Mutations in a nanobody against a Chlorobium TusA family sulfurtransferase

The target is a sulfurtransferase TusA family protein from Chlorobium.

Target sequence: MKTLRRLFLANHDIAYTLDVQGISCPANAVRVKAAVGELKDGELLEVLVDEGEAVLRVARTLKDSGYRIVKVEPREQGLSVIVSKK

Starting nanobody, numbered sequentially along the chain: QVQLQESGGGLVQAGGSLRLSCAASERTLSYYNMGWFRQAPGREREFLAQISRTGGSTYYAESVKDRTTISRDNAKNTVYLEMNNLNADDTGIYFCAAGELTRYGKADGYDYWGQGTQVTVSS

All structures and effects described here come from computational prediction, not measurement, and real binding may differ.

With R103M in CDR3, the binder is expected to hold the target about as tightly as before. The arginine lies against the target's A15 and Y16, and methionine keeps only the Y16 contact, while the binder's S57 picks up a hydrogen bond to the target's E46. A flexible, uncharged chain seems adequate in this setting, but it brings no advantage, and the starting design remains the incumbent.

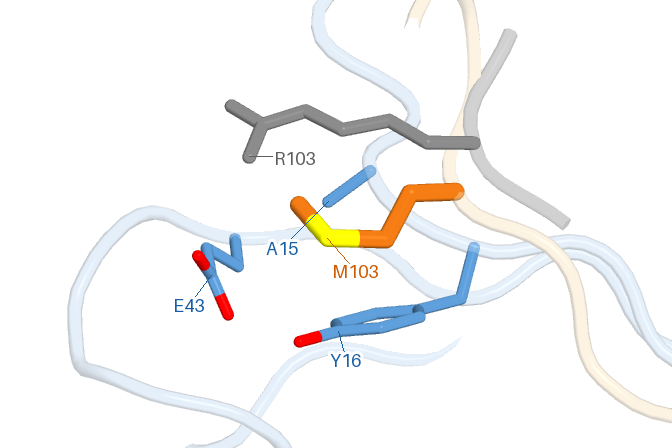
R103M beside target residues A15, Y16 and E43, with the old side chain in gray, the new one in orange and the target's residues in blue. Here and below, any dashes link polar atoms that lie close in one sampled model; the text goes by what most predictions agree on, which may be fewer bonds.

Applied to this binder, R103F is predicted to be detrimental to binding. The arginine's packing on the target's A15 and Y16 gives way to a complex that cannot be modelled with confidence. Since methionine is tolerated, a rigid ring is a likelier problem than the missing charge. R103 stays.

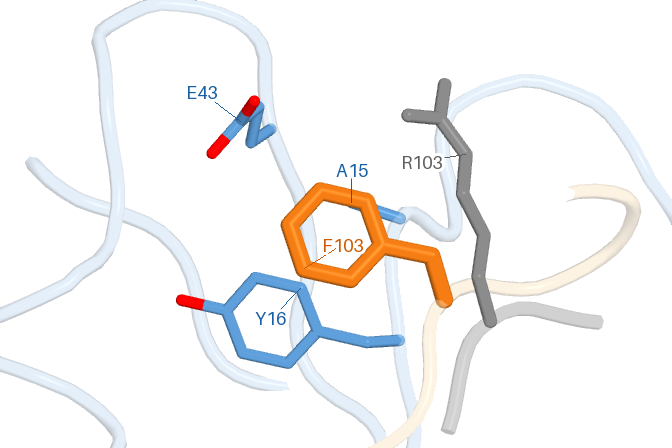
R103F with target residues A15, Y16 and E43.

In the T102L variant, the predicted bond with the target is weaker than in the incumbent. This CDR3 threonine makes a backbone-to-backbone hydrogen bond with T17, on a strand of the target, whereas the leucine candidate has no reliable placement. Leucine has the same backbone groups, so its larger side chain may crowd the site or alter the loop. The mutation is dropped.

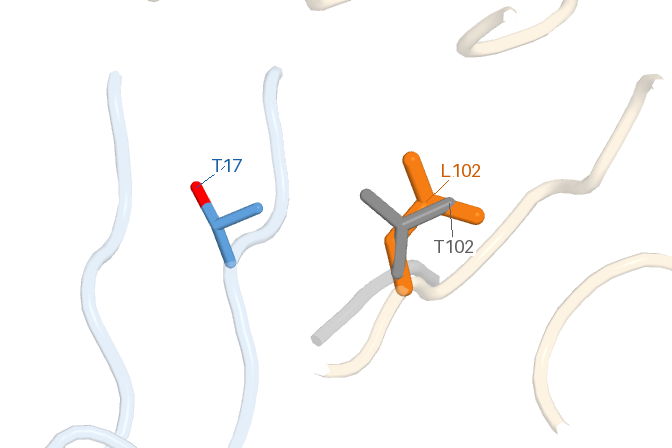
T102L with target residue T17.

R53T, compared with the incumbent, is predicted to reduce affinity. In CDR2, R53 forms a salt bridge with the target's D19, hydrogen bonds to the backbone of D19 and Q21, and packs against D19 and I23. With threonine, the binding mode becomes uncertain. A short, neutral side chain probably cannot span these partners, and arginine is retained.

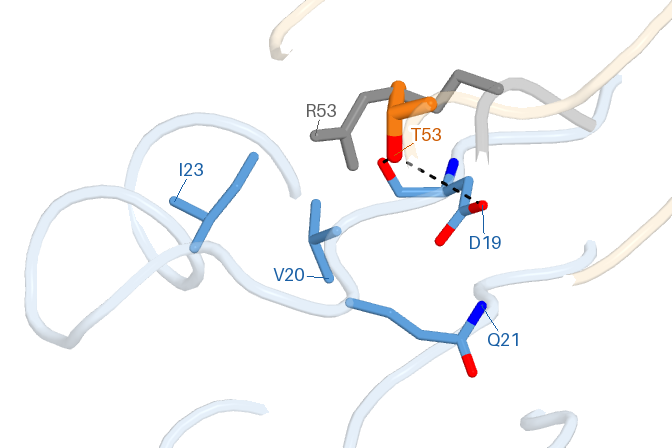
R53T with target residues D19, V20, Q21 and I23.

Against the target, the R53I variant is expected to perform worse than the incumbent. Isoleucine could in principle pack on the target's I23, but its side chain cannot replace the arginine's hydrogen bonds or charge, and no dependable complex emerges. Hydrophobic surface alone appears insufficient, so this candidate is also set aside.

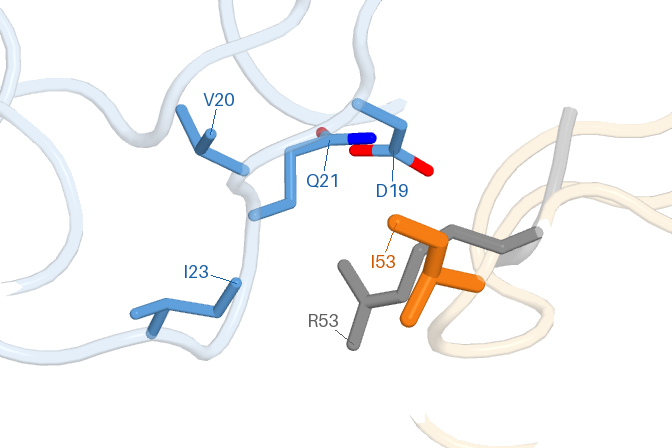
R53I with target residues D19, V20, Q21 and I23.

With G55S and T102R together, the binder is predicted to bind less avidly. Beforehand, G55 in CDR2 only grazes the target's D19, and T102 pairs its backbone with the target's T17. Afterwards, neither position can be placed with confidence. Serine could restrict a turn that needs glycine, or arginine could be too bulky at 102, but the pair does not separate these possibilities. Neither is kept.

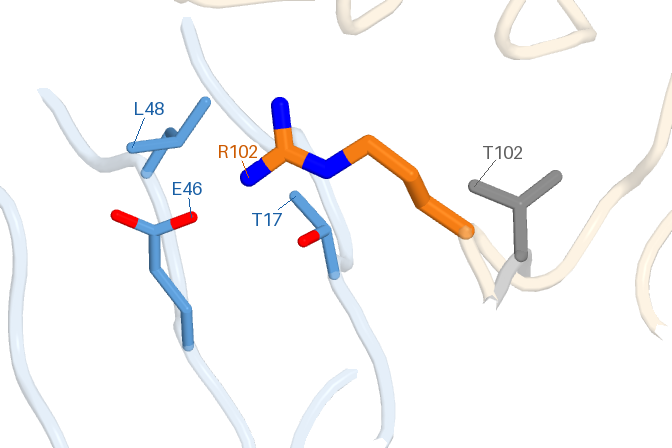
T102R with target residues T17, E46 and L48, the variant being superimposed on the earlier design's pose.

R53Y is predicted to be harmful to binding. The arginine's network with the target's D19, Q21 and I23 is replaced by no well-defined arrangement. Tyrosine is large and can donate a hydrogen bond, so its result, alongside threonine and isoleucine, suggests that the site favors arginine's combination of reach, charge and hydrogen-bond donors. The incumbent is unchanged.

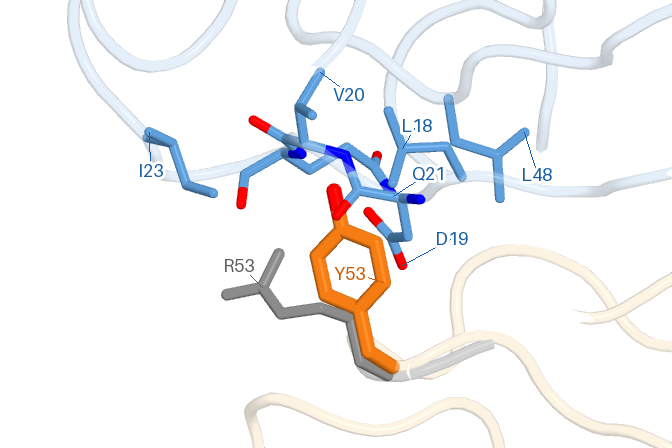
R53Y overlaid on the earlier design's pose, with target residues L18, D19, V20, Q21, I23 and L48.

In the L101D variant, modelled binding is weaker than in the incumbent. The CDR3 leucine rests on the target's Y16, L18 and A35, a largely nonpolar patch where a strand meets a helix. The aspartate candidate yields no trustworthy pose. Burying a carboxylate there would cost hydration with little in return, which plausibly explains the result. L101 is retained.

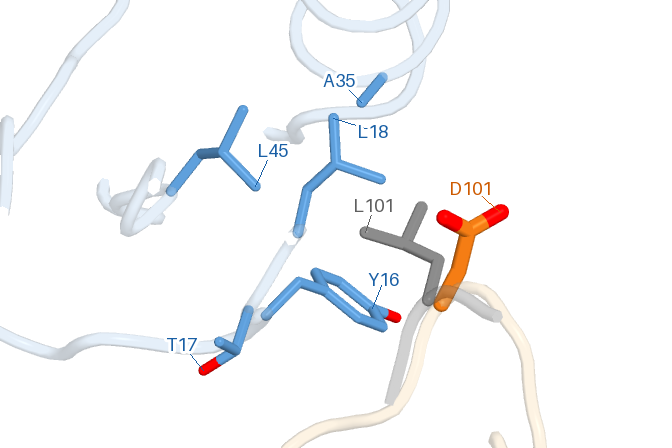
L101D overlaid on the earlier design's pose, with target residues Y16, T17, L18, A35 and L45.

Y104N, compared with the incumbent, is predicted to enhance affinity greatly. The CDR3 tyrosine packs on the target's I14, T17 and E46, hydrogen bonds to E46, and pairs its backbone with A15. Asparagine preserves that backbone pairing, packs on the target's A15 and Y16, and adds hydrogen bonds to T17 and the backbone of I14. Elsewhere, the binder's S57 gains a bond to the target's E46, and its R103 loses contact with A15. A compact amide seems to match the polar groups along this stretch better than a ring does. This candidate becomes the incumbent.

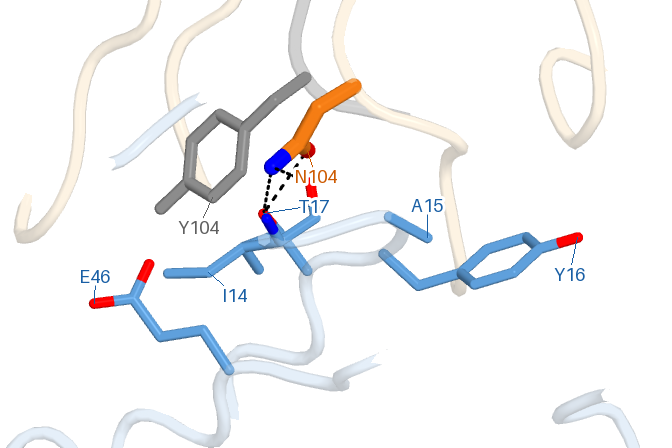
Y104N with target residues I14, A15, Y16, T17 and E46.

Against the target, the S52Q variant is predicted to perform far worse than the incumbent. The CDR2 serine both packs on and hydrogen bonds to the target's D19. Glutamine lies against the target's T17 and D19 but forms no such bond, and the binder also loses hydrogen bonds from N33 and T102 to T17 and from S57 to E46. The longer side chain probably overshoots an aspartate that a small hydroxyl meets neatly. S52 stays.

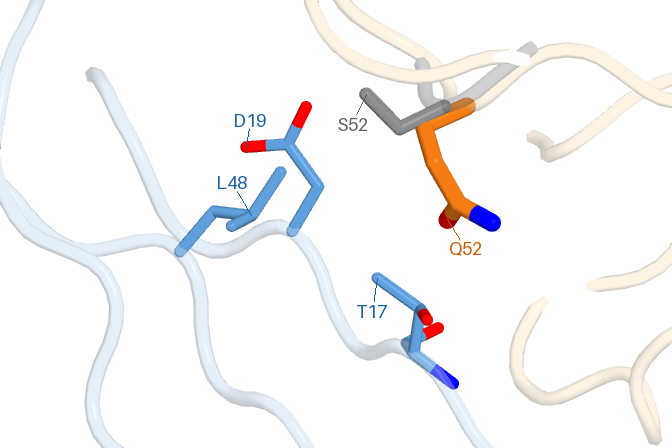
S52Q with target residues T17, D19 and L48.

With Y59K in CDR2, the binder is expected to bind much more avidly. The tyrosine only brushes the target's N11, and the lysine is similarly marginal near T17 and E46. The binder's N104 gains a hydrogen bond to the backbone of the target's T17, while its R53 ends up near the like-charged target R31. The bonds from the binder's N33, S57 and T102 that vanish with S52Q vanish here too, so they appear dispensable. Attraction between lysine and the target's E46 may help, but the contacts do not explain so large a gain. Y59K joins Y104N in the incumbent.

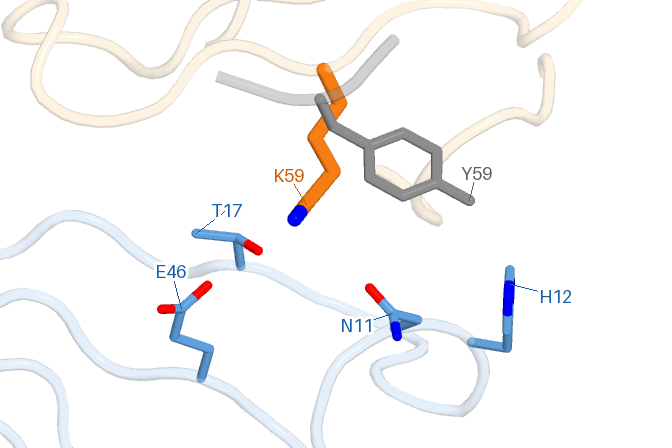
Y59K with target residues N11, H12, T17 and E46.

Applied together, N33A and G56A are predicted to be beneficial for binding. N33 in CDR1 by now only skims the target's T17, and alanine makes no stable contact. Position 56 in CDR2 hydrogen bonds through its backbone to the target's R75 both before and after, and the binder's Y31 gains packing on the target's R31. Removing an underused amide or stiffening CDR2 could account for the gain, though neither mutation is tested alone. Both enter the incumbent.

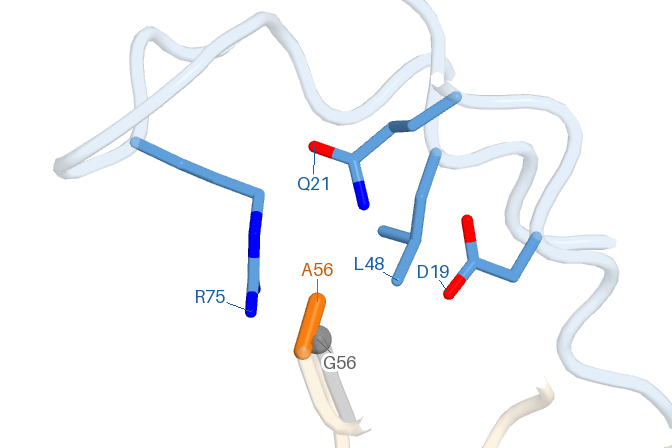
G56A with target residues D19, Q21, L48 and R75.

In the R103Y variant, the computed bond with the target is far weaker than in the incumbent. In this background, R103 packs on the target's A15 and Y16, hydrogen bonds to Y16, and forms a salt bridge with E43, despite the nearby positive charge of K40. Tyrosine keeps only the packing. The lost polar contacts may matter, although methionine is tolerated in the starting design, where they are absent. A poor fit for aromatic rings would explain both this result and R103F. Arginine stays.

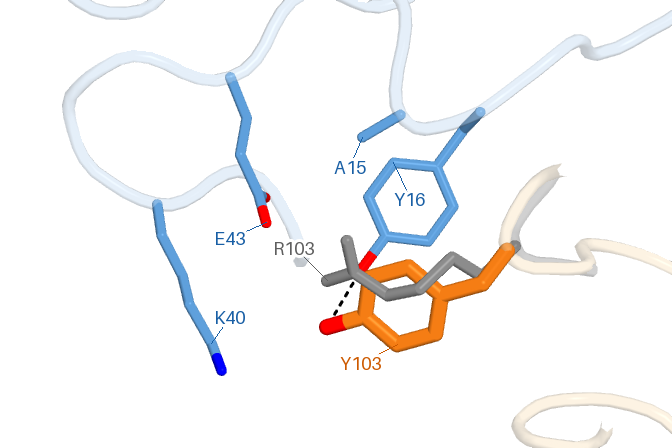
R103Y with target residues A15, Y16, K40 and E43.

Y31G, compared with the incumbent, is predicted to leave affinity about the same. The CDR1 tyrosine lies against R31 on the target's helix, which glycine hardly reaches. Meanwhile the binder's R53 recovers a salt bridge to the target's D19 that the incumbent lacks. Either the ring contributes little or the two changes offset each other. The incumbent keeps Y31.

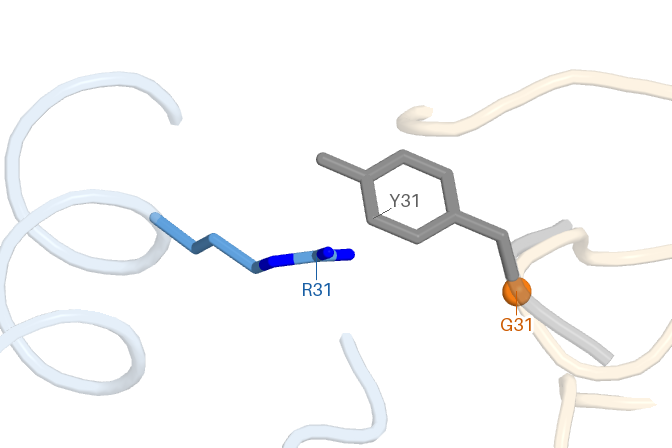
The binder's Y31G with the target's R31.

Against the target, the S57N variant is expected to fare far worse than the incumbent. This CDR2 serine makes only glancing contact with the target's T17, L48 and R75, yet asparagine leaves the complex without a credible pose. Lost contacts offer little explanation. The space may be too tight for an amide, a reminder that light contact need not mean spare room. S57 is retained.

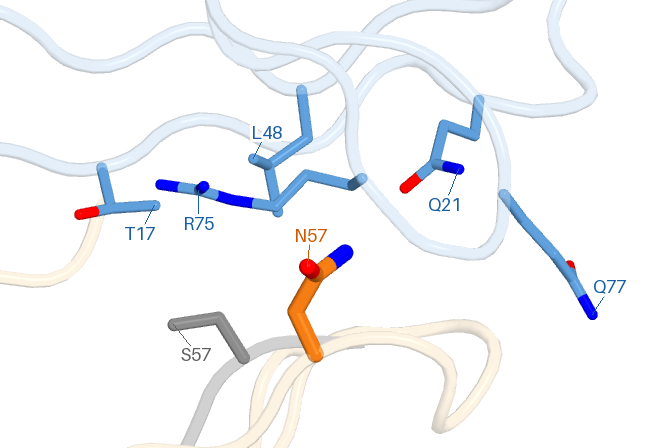
S57N with target residues T17, Q21, L48, R75 and Q77.

With Y31L and L101I together, the binder is predicted to bind much as before. At binder position 31, packing on the target's R31 is exchanged for a backbone hydrogen bond to it. At 101, leucine's contacts with the target's Y16, A35 and E38 become isoleucine's with Y16, A34 and A35. The patch seems to accept either aliphatic shape, though opposing effects of the two mutations cannot be excluded. The incumbent stands.

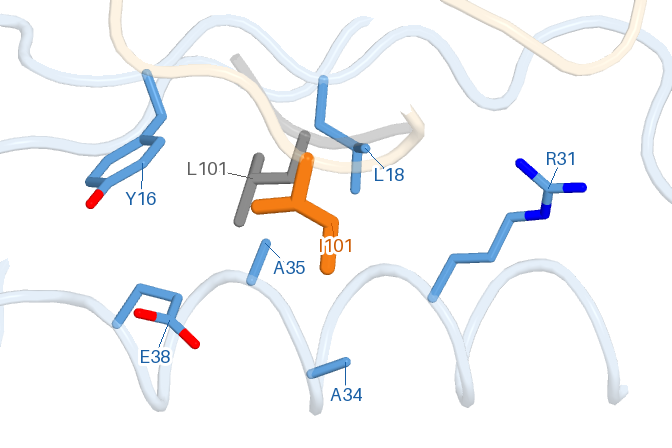
L101I with target residues Y16, L18, R31, A34, A35 and E38.

N104S is predicted to be strongly detrimental to binding. Serine keeps the backbone pairing with the target's A15, but gives up the asparagine's hydrogen bonds to I14 and T17 and its packing on A15 and Y16. The advantage of asparagine over tyrosine is therefore unlikely to come from smaller size alone; the amide's reach and bonding pattern seem to matter. N104 stays.

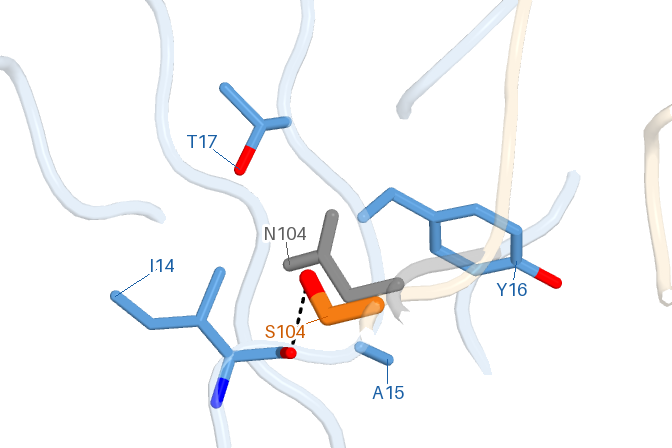
N104S with target residues I14, A15, Y16 and T17.

In the variant combining T102F and N104R, predicted binding is far weaker than in the incumbent. T102 sits only loosely against the target's A15, Y16 and T17, while N104 is closely engaged from I14 to T17. With both enlarged, no convincing complex is obtained. Crowding and loss of the amide's bonds are both plausible, and the effect cannot be assigned to either mutation. Neither is adopted.

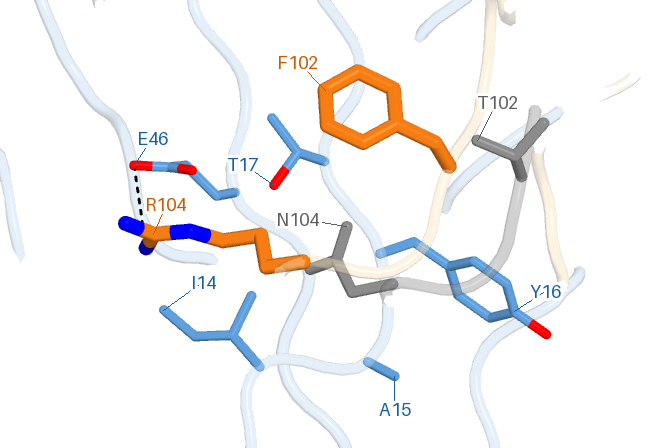
N104R and T102F with target residues I14, A15, Y16, T17 and E46.

The best design overall carries N33A, G56A, Y59K and Y104N. It is predicted to bind far better than the starting nanobody, with a confidently modelled interface.

Final sequence: QVQLQESGGGLVQAGGSLRLSCAASERTLSYYAMGWFRQAPGREREFLAQISRTGASTKYAESVKDRTTISRDNAKNTVYLEMNNLNADDTGIYFCAAGELTRNGKADGYDYWGQGTQVTVSS

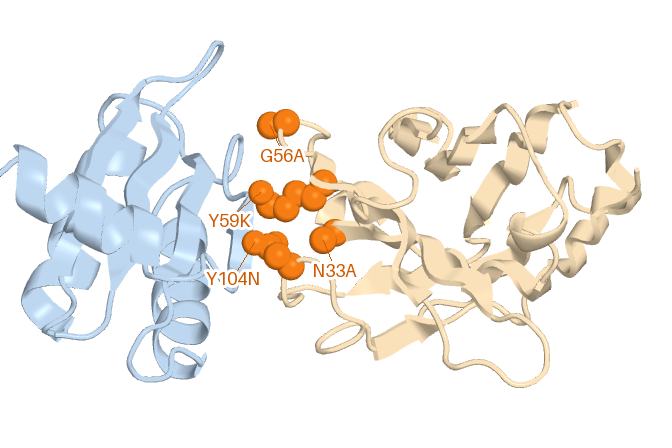
The whole final complex, with the target in pale blue, the binder in pale orange and the side chains that differ from the start as orange spheres.

The predictions favor a binder that follows the target from I14 to Q21 with well-placed polar groups. At the I14 to T17 end, they favor asparagine at binder position 104, over both tyrosine and serine. Around the target's D19 and Q21, they favor a small hydroxyl at 52 and arginine at 53, with the unvaried T54 supplying further hydrogen bonds. Binder position 101 suits an aliphatic side chain against the target's Y16 and A35, and arginine at 103 can reach from the target's Y16 to E43. Lysine at 59 is strongly favored for reasons that remain unclear, and the alanines at 33 and 56 are supported only as a pair. Binder position 31 appears permissive.

The predictions argue against aromatic rings at binder position 103, a negative charge at 101, replacing the arginine at 53, and enlarging the serines at 52 and 57. Every candidate with a larger residue at 102 also fares worse, although only leucine is tested alone, so threonine remains the favored choice there.